# A nanobody against a DUF5615 domain-containing protein

One glutamate stands out on our target, a DUF5615 domain-containing protein from the Microgenomates group. It sits on an acidic helix, where all three binding loops (CDRs) of the starting nanobody reach it. Every structure here, and every gain or loss in binding, is a computational estimate rather than a measurement.

Target sequence: MSKKLKFIADESLEYSIVLWLRKLNYDVIAIAEDFPSLEDERVLEKATQETRIIITNDKDFGDLIFLKQLPHKGVVLLRFRTEVVKTKIKFLKSFLKNYSNKIINKFTVIDESKIRIRKSEDS

Starting nanobody: QVQLVESGGGSVQAGGSLRLSCAASGYIENIAIMAWFRQAPGKGDERVAVIWTRSGFTNYADSVKGRFTISQDNAKNTVYLQMNSLKPEDTALYYCASFFPSRGSPRSVNWGQGTQVTVSS

Here is the predicted structure of the unmutated complex.
């Protein structure tokens, strides 16, 4: 039985990406739905408590993980130059197919050209 | 501004216990997270324990899990680190940090100066 990752999407993530992930049967909490304006530290707390990977467009999560060294269960930071959601989904589809078992407890940055996965301190 | 003052450090034999305190004063109303870090000789900083102050949720480094406990006393604006079953590897400068919510201010961290813990065999 294949495992499905659990995500938490902060308010920076396009809602149509949340819907697309749910169509693929991922368990996704969207901050915009249930916890509007929740602070990034609280998003991180909830993600850590519930063992969820944060998916976000907000580069400030890098500061929380590397500068502040706060615990996490995985972060996927989208750094696409395009604002076109259809294009982001195209890259995300390939990414999840190939990397879904490599991103737990990692800080991952994805853009149009590359995927960078960084180990952080124990979470 | 926030001032953090650590206390309770000292020397102890392996297997012993110490309790560290971190007293916070000044502008403390919106502190979201308190943490203990340590720096051992010749090593980088290690996050030891974290507490989200409103919920009481805690997280620990694997190296101390089961031996160290972070706790808070909100009436005294103080966070504690109870360190049990101490090992020589726990020898370090221990310091606390306070974190404000990062919205609008990514430099919302305040650091204490630290208290030395020395564990001998």
């Amino acid at each position: 039985m294949s495992k499905k990752l659990k995500f938490i999407a902060d308010e920076s993530l396009e809602y149509s990406i949340v819907l697309w992930l749910r169509k693929l049967n991922y368990d996704v909490i969207a901050i915009a739905e249930d916890f509007p304006s929740l602070e990034d530290e609280r998003v991180l707390e909830k993600a850590t408590q519930e063992t969820r990977i944060i998916i976000t467009n907000d580069k400030d999560f890098g500061d929380l993980i590397f500068l502040k060294q706060l615990p996490h269960k995985g972060v996927v930071l989208l750094r696409f130059r395009t604002e076109v959601v259809k294009t982001k989904i195209k890259f995300l589809k390939s990414f999840l197919k190939n990397y879904s078992n490599k991103i737990i407890n990692k800080f991952t940055v994805i853009d149009e050209s590359k995927i960078r996965i960084r180990k952080s301190e124990d979470s | 501004q926030v001032q953090l003052v650590e206390s309770g450090g000292g020397s102890v034999q392996a297997g012993g216990s110490l309790r560290l305190s971190c007293a916070a004063s000044g502008y403390i109303e919106n502190i979201a997270i308190m943490a203990w870090f340590r720096q051992a000789p010749g090593k980088g900083d290690e996050r030891v324990a974290v507490i989200w102050t409103r919920s009481g949720f805690t997280n620990y480094a694997d190296s101390v899990k089961g031996r160290f406990t972070i706790s808070q006393d909100n009436a005294k604006n103080t966070v504690y680190l109870q360190m049990n079953s101490l090992k020589p590897e726990d020898t370090a400068l221990y310091y606390c940090a306070s974190f404000f919510p990062s919205r609008g201010s990514p430099r919302s961290v305040n650091w204490g100066q630290g208290t030395q813990v020395t564990v001998s065999s």

That glutamate is the target's Glu41. Numbering runs sequentially along each chain, not by an antibody scheme. Each step makes substitutions in the incumbent, the best nanobody so far, and is judged against it.

## CDR2 and CDR3 along the acidic helix

Which way does Ser55Arg move binding? Downward, by prediction. The CDR2 serine hydrogen-bonds to the target's Glu45. Arginine offers a complementary charge, but the variant has no reliable pose, so perhaps the long side chain cannot replace a short, well-placed hydroxyl.

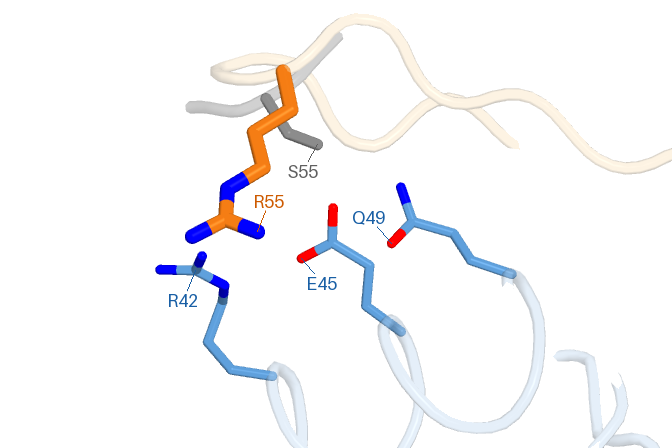
Ser55Arg near the target's Arg42, Glu45 and Gln49, with the old side chain gray, the new one orange and target residues blue. Only one of the repeated predictions is pictured each time, with dashes for its possible hydrogen bonds; a bond that most other predictions lack is treated as absent in the text.

What happens if we go with Ser102Tyr? Predicted binding gets weaker. This CDR3 serine hydrogen-bonds to the target's Glu41 through both backbone and side chain. Tyrosine holds its hydroxyl much farther out and may upset that arrangement, though its placement is uncertain.

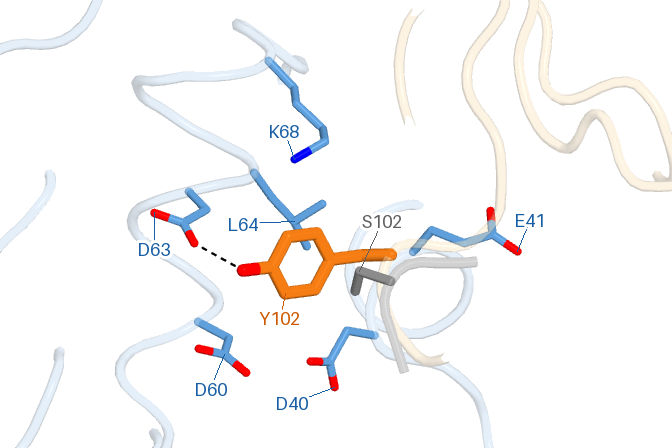
Ser102Tyr near the target's Asp40, Glu41 and Leu64.

Is it true that Phe57Lys would impair recognition? True, as modelled. The CDR2 ring lies against the target's Glu45, Thr48 and Gln49, whereas the lysine variant finds no dependable pose. A broad packing surface seems more useful here than a positive charge.

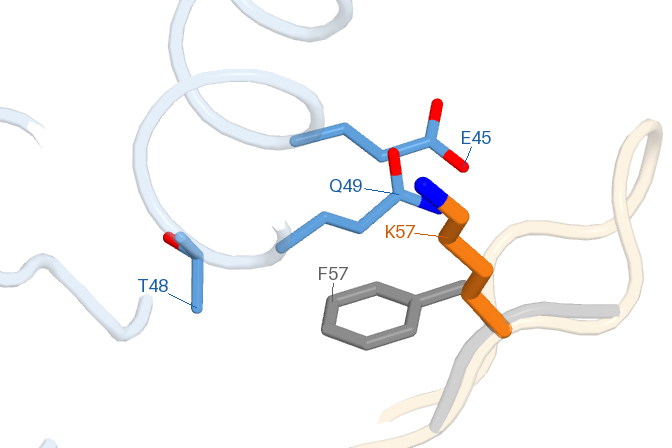
Phe57Lys, overlaid on the incumbent's pose, with the target's Glu45, Thr48 and Gln49.

Is Ser55Ala a good idea or a bad one? A bad one, since predicted binding drops. Alanine stays small but lacks the hydroxyl that reaches the target's Glu45. Even without a trustworthy pose, this suggests that the hydrogen bond itself matters.

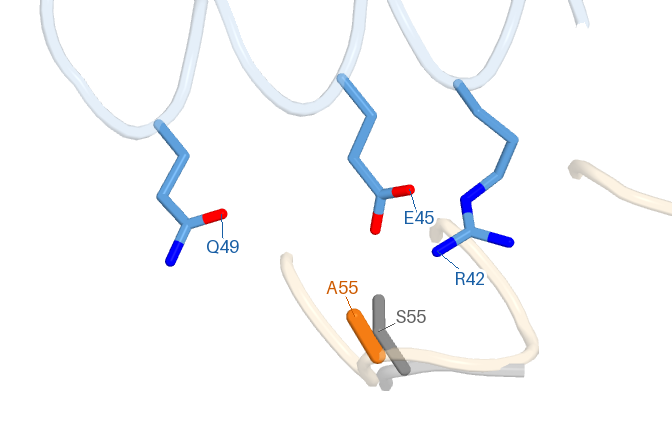
Ser55Ala near the target's Arg42, Glu45 and Gln49.

If we built Ser55Gly/Pro106Ile, would it beat the incumbent? Probably not; it is predicted to fall short, with an unresolved pose. Glycine also gives up the bond to the target's Glu45. Pro106 in CDR3 has no lasting target contact but may stiffen its loop, so either substitution could be responsible.

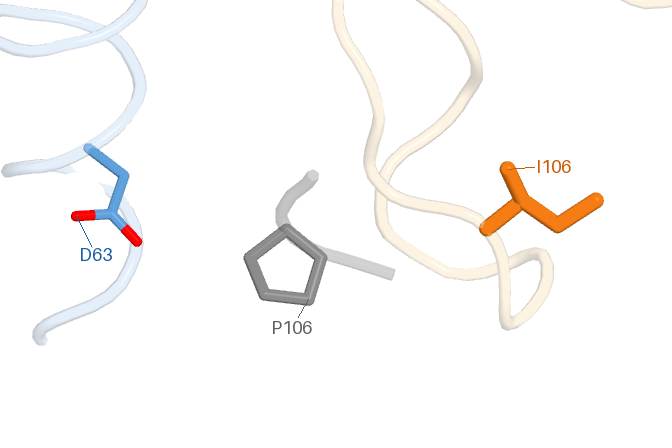
Pro106Ile, overlaid on the incumbent's pose, with the target's Asp63.

## The Lys68–Pro71 stretch and the neighbouring helix

What would you predict for Phe99Leu/Arg103Lys? Complex formation is predicted to be favoured, and this becomes the incumbent. Both positions lie in CDR3. Phe99 rests on the target's Lys68 and Leu70, while leucine only grazes Leu70. Arg103 brushes the target's Ser37, while lysine has no stable partner.

The nanobody also shifts. Its Ala32 meets the target's Glu41, and its framework Asp45 and Arg47 gain backbone hydrogen bonds to the target's Gln69. Meanwhile its Ile33, Phe37 and Arg47 lose their packing on Leu70, Gln69 and Pro71, respectively. The new seating may explain the gain, but we cannot credit either substitution alone.

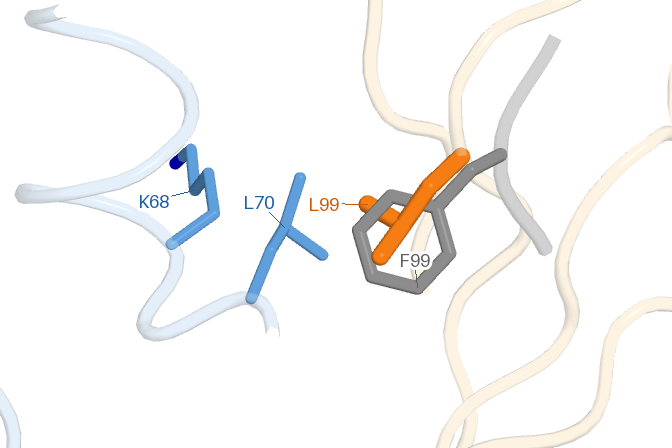
Phe99Leu with the target's Lys68 and Leu70.

In which direction does Phe57Leu/Phe100Tyr take binding? Predicted binding deteriorates, and no pose is convincing. Leucine removes the ring lying on the target's Glu45, Thr48 and Gln49. Phe100 in CDR3 nestles among the target's Glu41, Phe61, Leu64 and Leu70, a largely hydrophobic setting that may not suit an added hydroxyl. Either could be costly.

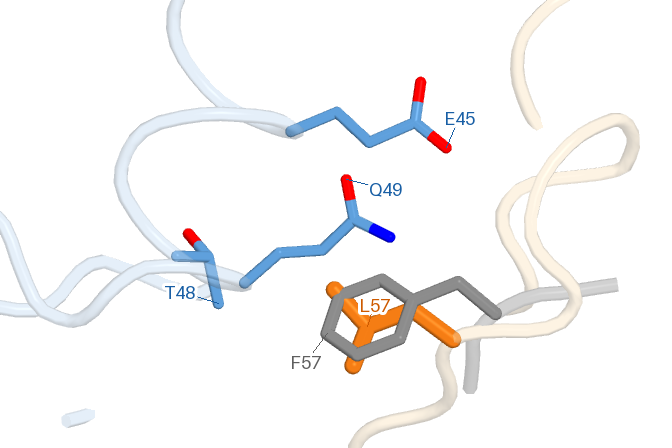
Phe57Leu with the target's Glu45, Thr48 and Gln49.

And what becomes of binding with Ser55Glu/Val109Asn? It is predicted to get much weaker, with no reliable pose. Glutamate replaces a hydrogen-bond donor beside the target's Glu45 with a like charge, while asparagine replaces a nonpolar CDR3 contact with the target's Lys68. Repulsion and lost packing are both plausible causes.

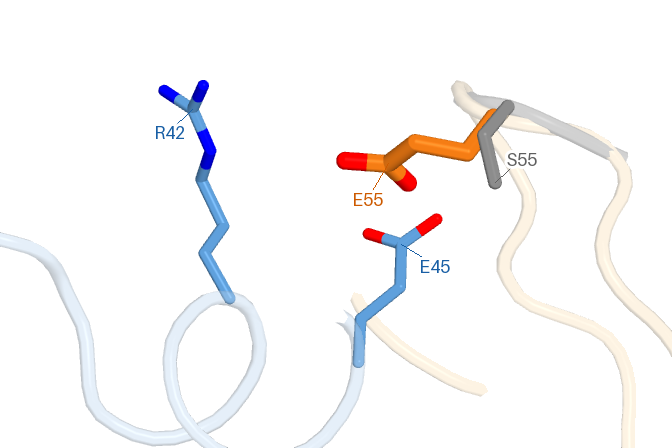
Ser55Glu, overlaid on the incumbent's pose, with the target's Arg42 and Glu45.

## The surfaces around Leu44 and Leu70

Someone claims that Trp52Phe would impair recognition. True? No; recognition is predicted to improve, and we carry it forward. The CDR2 tryptophan hydrogen-bonds to the backbone of the target's Glu41 and packs against Leu44, Glu45 and Pro71. Phenylalanine loses the bond but packs against all four. The smaller ring apparently fits well enough to outweigh that loss.

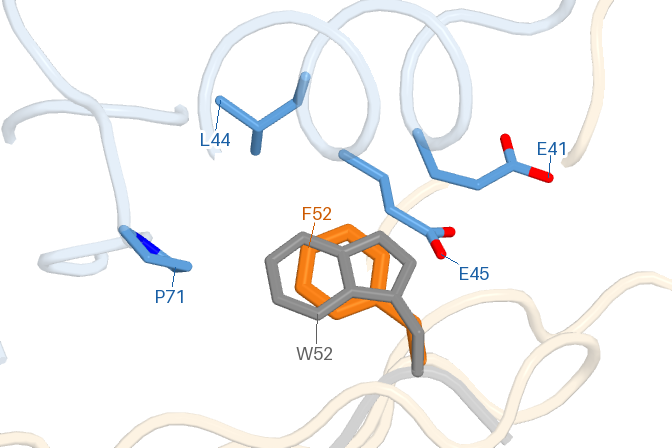
Trp52Phe with the target's Glu41, Leu44, Glu45 and Pro71.

Is Phe52Gly, then, good or bad for binding? Bad, as predicted affinity falls sharply. Glycine has no side chain to cover the target's Glu41, Leu44, Glu45 and Pro71, and the pose becomes uncertain. It probably leaves a gap in the middle of the interface.

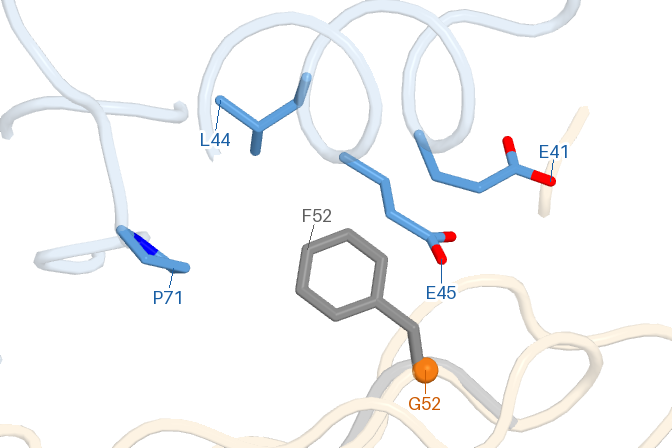
Phe52Gly, overlaid on the incumbent's pose, with the target's Glu41, Leu44, Glu45 and Pro71.

Would a Leu99Arg variant outdo the incumbent? Very unlikely; it is predicted to fall far short. In the incumbent, this leucine leans on the target's Lys68. The arginine variant cannot be placed with confidence, but a positive charge beside that lysine and its hydrophobic neighbours is a likely liability.

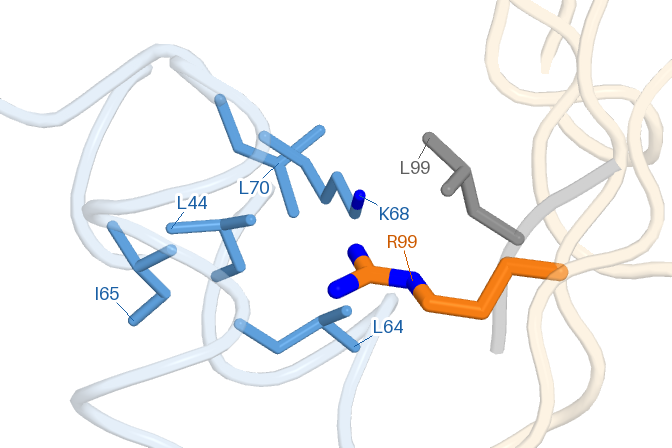
Leu99Arg, overlaid on the incumbent's pose, with the target's Leu64, Lys68 and Leu70.

How should Phe52Leu affect complex formation? It is predicted to be strongly disfavoured, without a settled pose. Leucine is hydrophobic too, yet seems unable to replace the ring against the target's Glu41, Leu44, Glu45 and Pro71. Since tryptophan also serves here, we can infer a preference for a flat aromatic face.

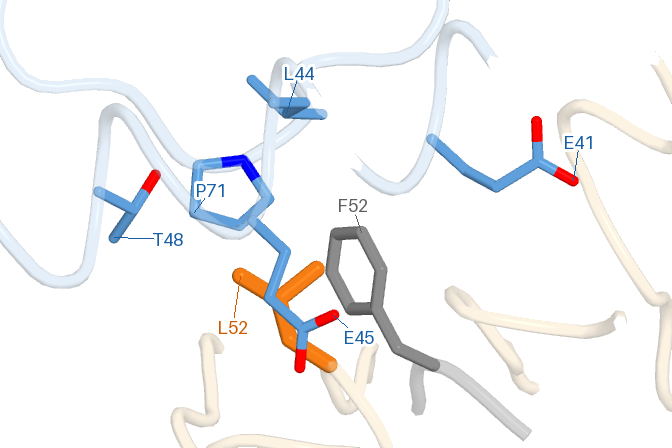
Phe52Leu with the target's Glu41, Leu44, Glu45 and Pro71.

## The loops around Glu41

Where does Pro101Leu send binding? Upward, in the prediction, making it the incumbent. By now this CDR3 proline has no persistent target contact, whereas leucine packs against the target's Glu41 and Leu64. The nanobody's Lys103 gains a backbone hydrogen bond to the target's Glu39, its Arg107 settles on Leu64, and its Arg54 is no longer close to the like-charged Arg42. Leucine seems to fill unused space and help seat the loop.

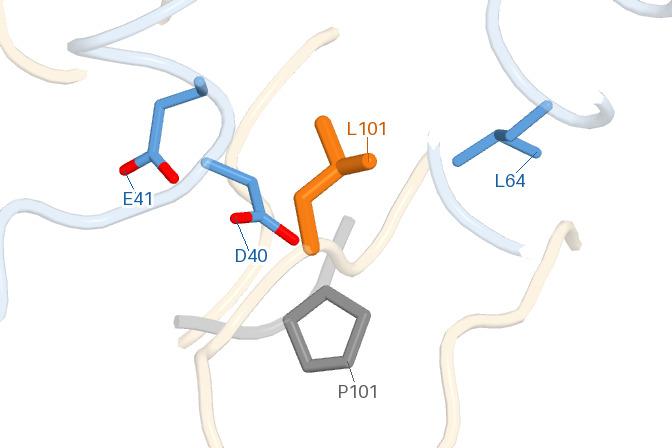
Pro101Leu with the target's Asp40, Glu41 and Leu64.

What if we try Leu101Ser? Predicted binding gets far weaker. Serine hydrogen-bonds to the target's Glu41 but gives up the packing on Glu41 and Leu64. The nanobody's Lys103 loses its bond to Glu39, and its Arg54 again approaches the target's Arg42. One hydrogen bond appears to be poor compensation for nonpolar bulk.

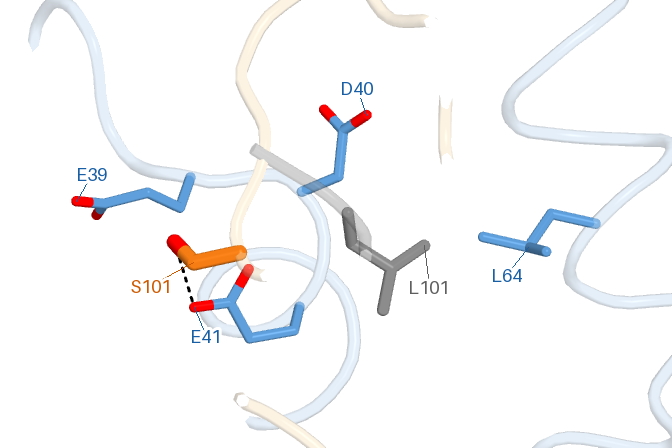
Leu101Ser with the target's Glu39, Glu41 and Leu64.

Would you agree that Arg54Ser/Leu99Phe impairs recognition? The prediction says it does, so the incumbent stays. Arg54 in CDR2 now forms a salt bridge with the target's Glu41, while serine makes no regular contact. At position 99, both side chains pack against the target's Lys68 and Leu70. The nanobody's Ser102 gains a backbone bond to Glu41 as its Lys103 loses the one to Glu39. The missing salt bridge is a reasonable suspect, but the pairing prevents a verdict.

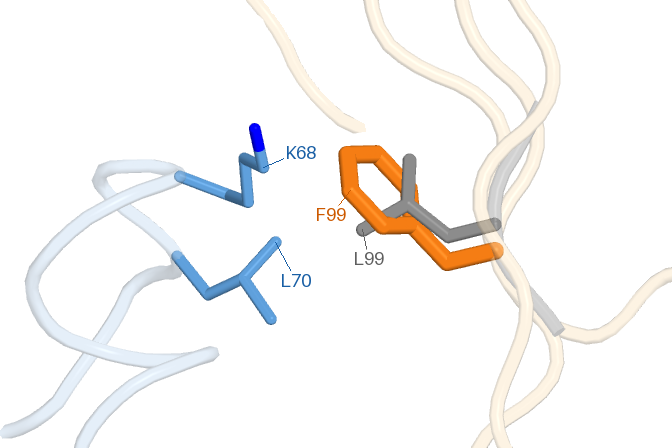
Leu99Phe with the target's Lys68 and Leu70.

## What the target asks of a binder

The best design carries Trp52Phe/Phe99Leu/Pro101Leu/Arg103Lys. It is predicted to bind far better than the start, and its interface is modelled with confidence.

Final nanobody: QVQLVESGGGSVQAGGSLRLSCAASGYIENIAIMAWFRQAPGKGDERVAVIFTRSGFTNYADSVKGRFTISQDNAKNTVYLQMNSLKPEDTALYYCASLFLSKGSPRSVNWGQGTQVTVSS

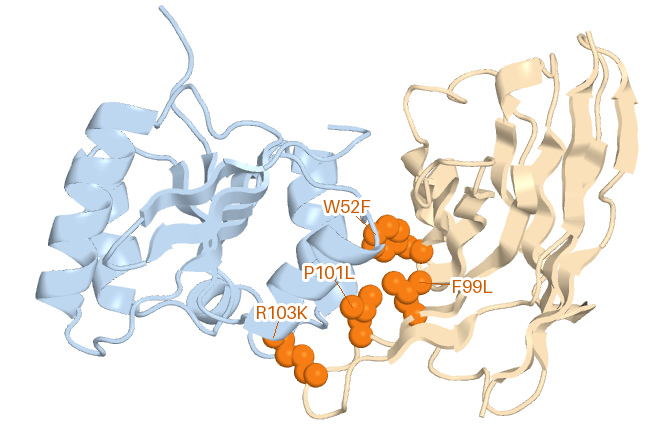
The whole final complex, target pale blue and nanobody pale orange, with side chains that differ from the start as orange spheres.

In CDR2, the predictions favour phenylalanine at 52 over the target's Leu44 and Pro71, a ring at 57 along the helix, and serine at 55 bonding to Glu45. In CDR3, they favour leucine at 101 against the target's Glu41 and Leu64, and a nonpolar residue at 99 beside Lys68 and Leu70.

The final model also pairs the nanobody's Arg54 with the target's Glu41, Lys103 with Asp40, and Arg107 with Asp40 and Asp58, while the framework holds Gln69. None of these is tested alone.

An acidic site does not welcome positive charge everywhere, however. The predictions argue against it at the nanobody's positions 55, 57 and 99, and against removing the ring at 52, dropping the hydroxyl at 55, or placing serine at 101 or tyrosine at 102.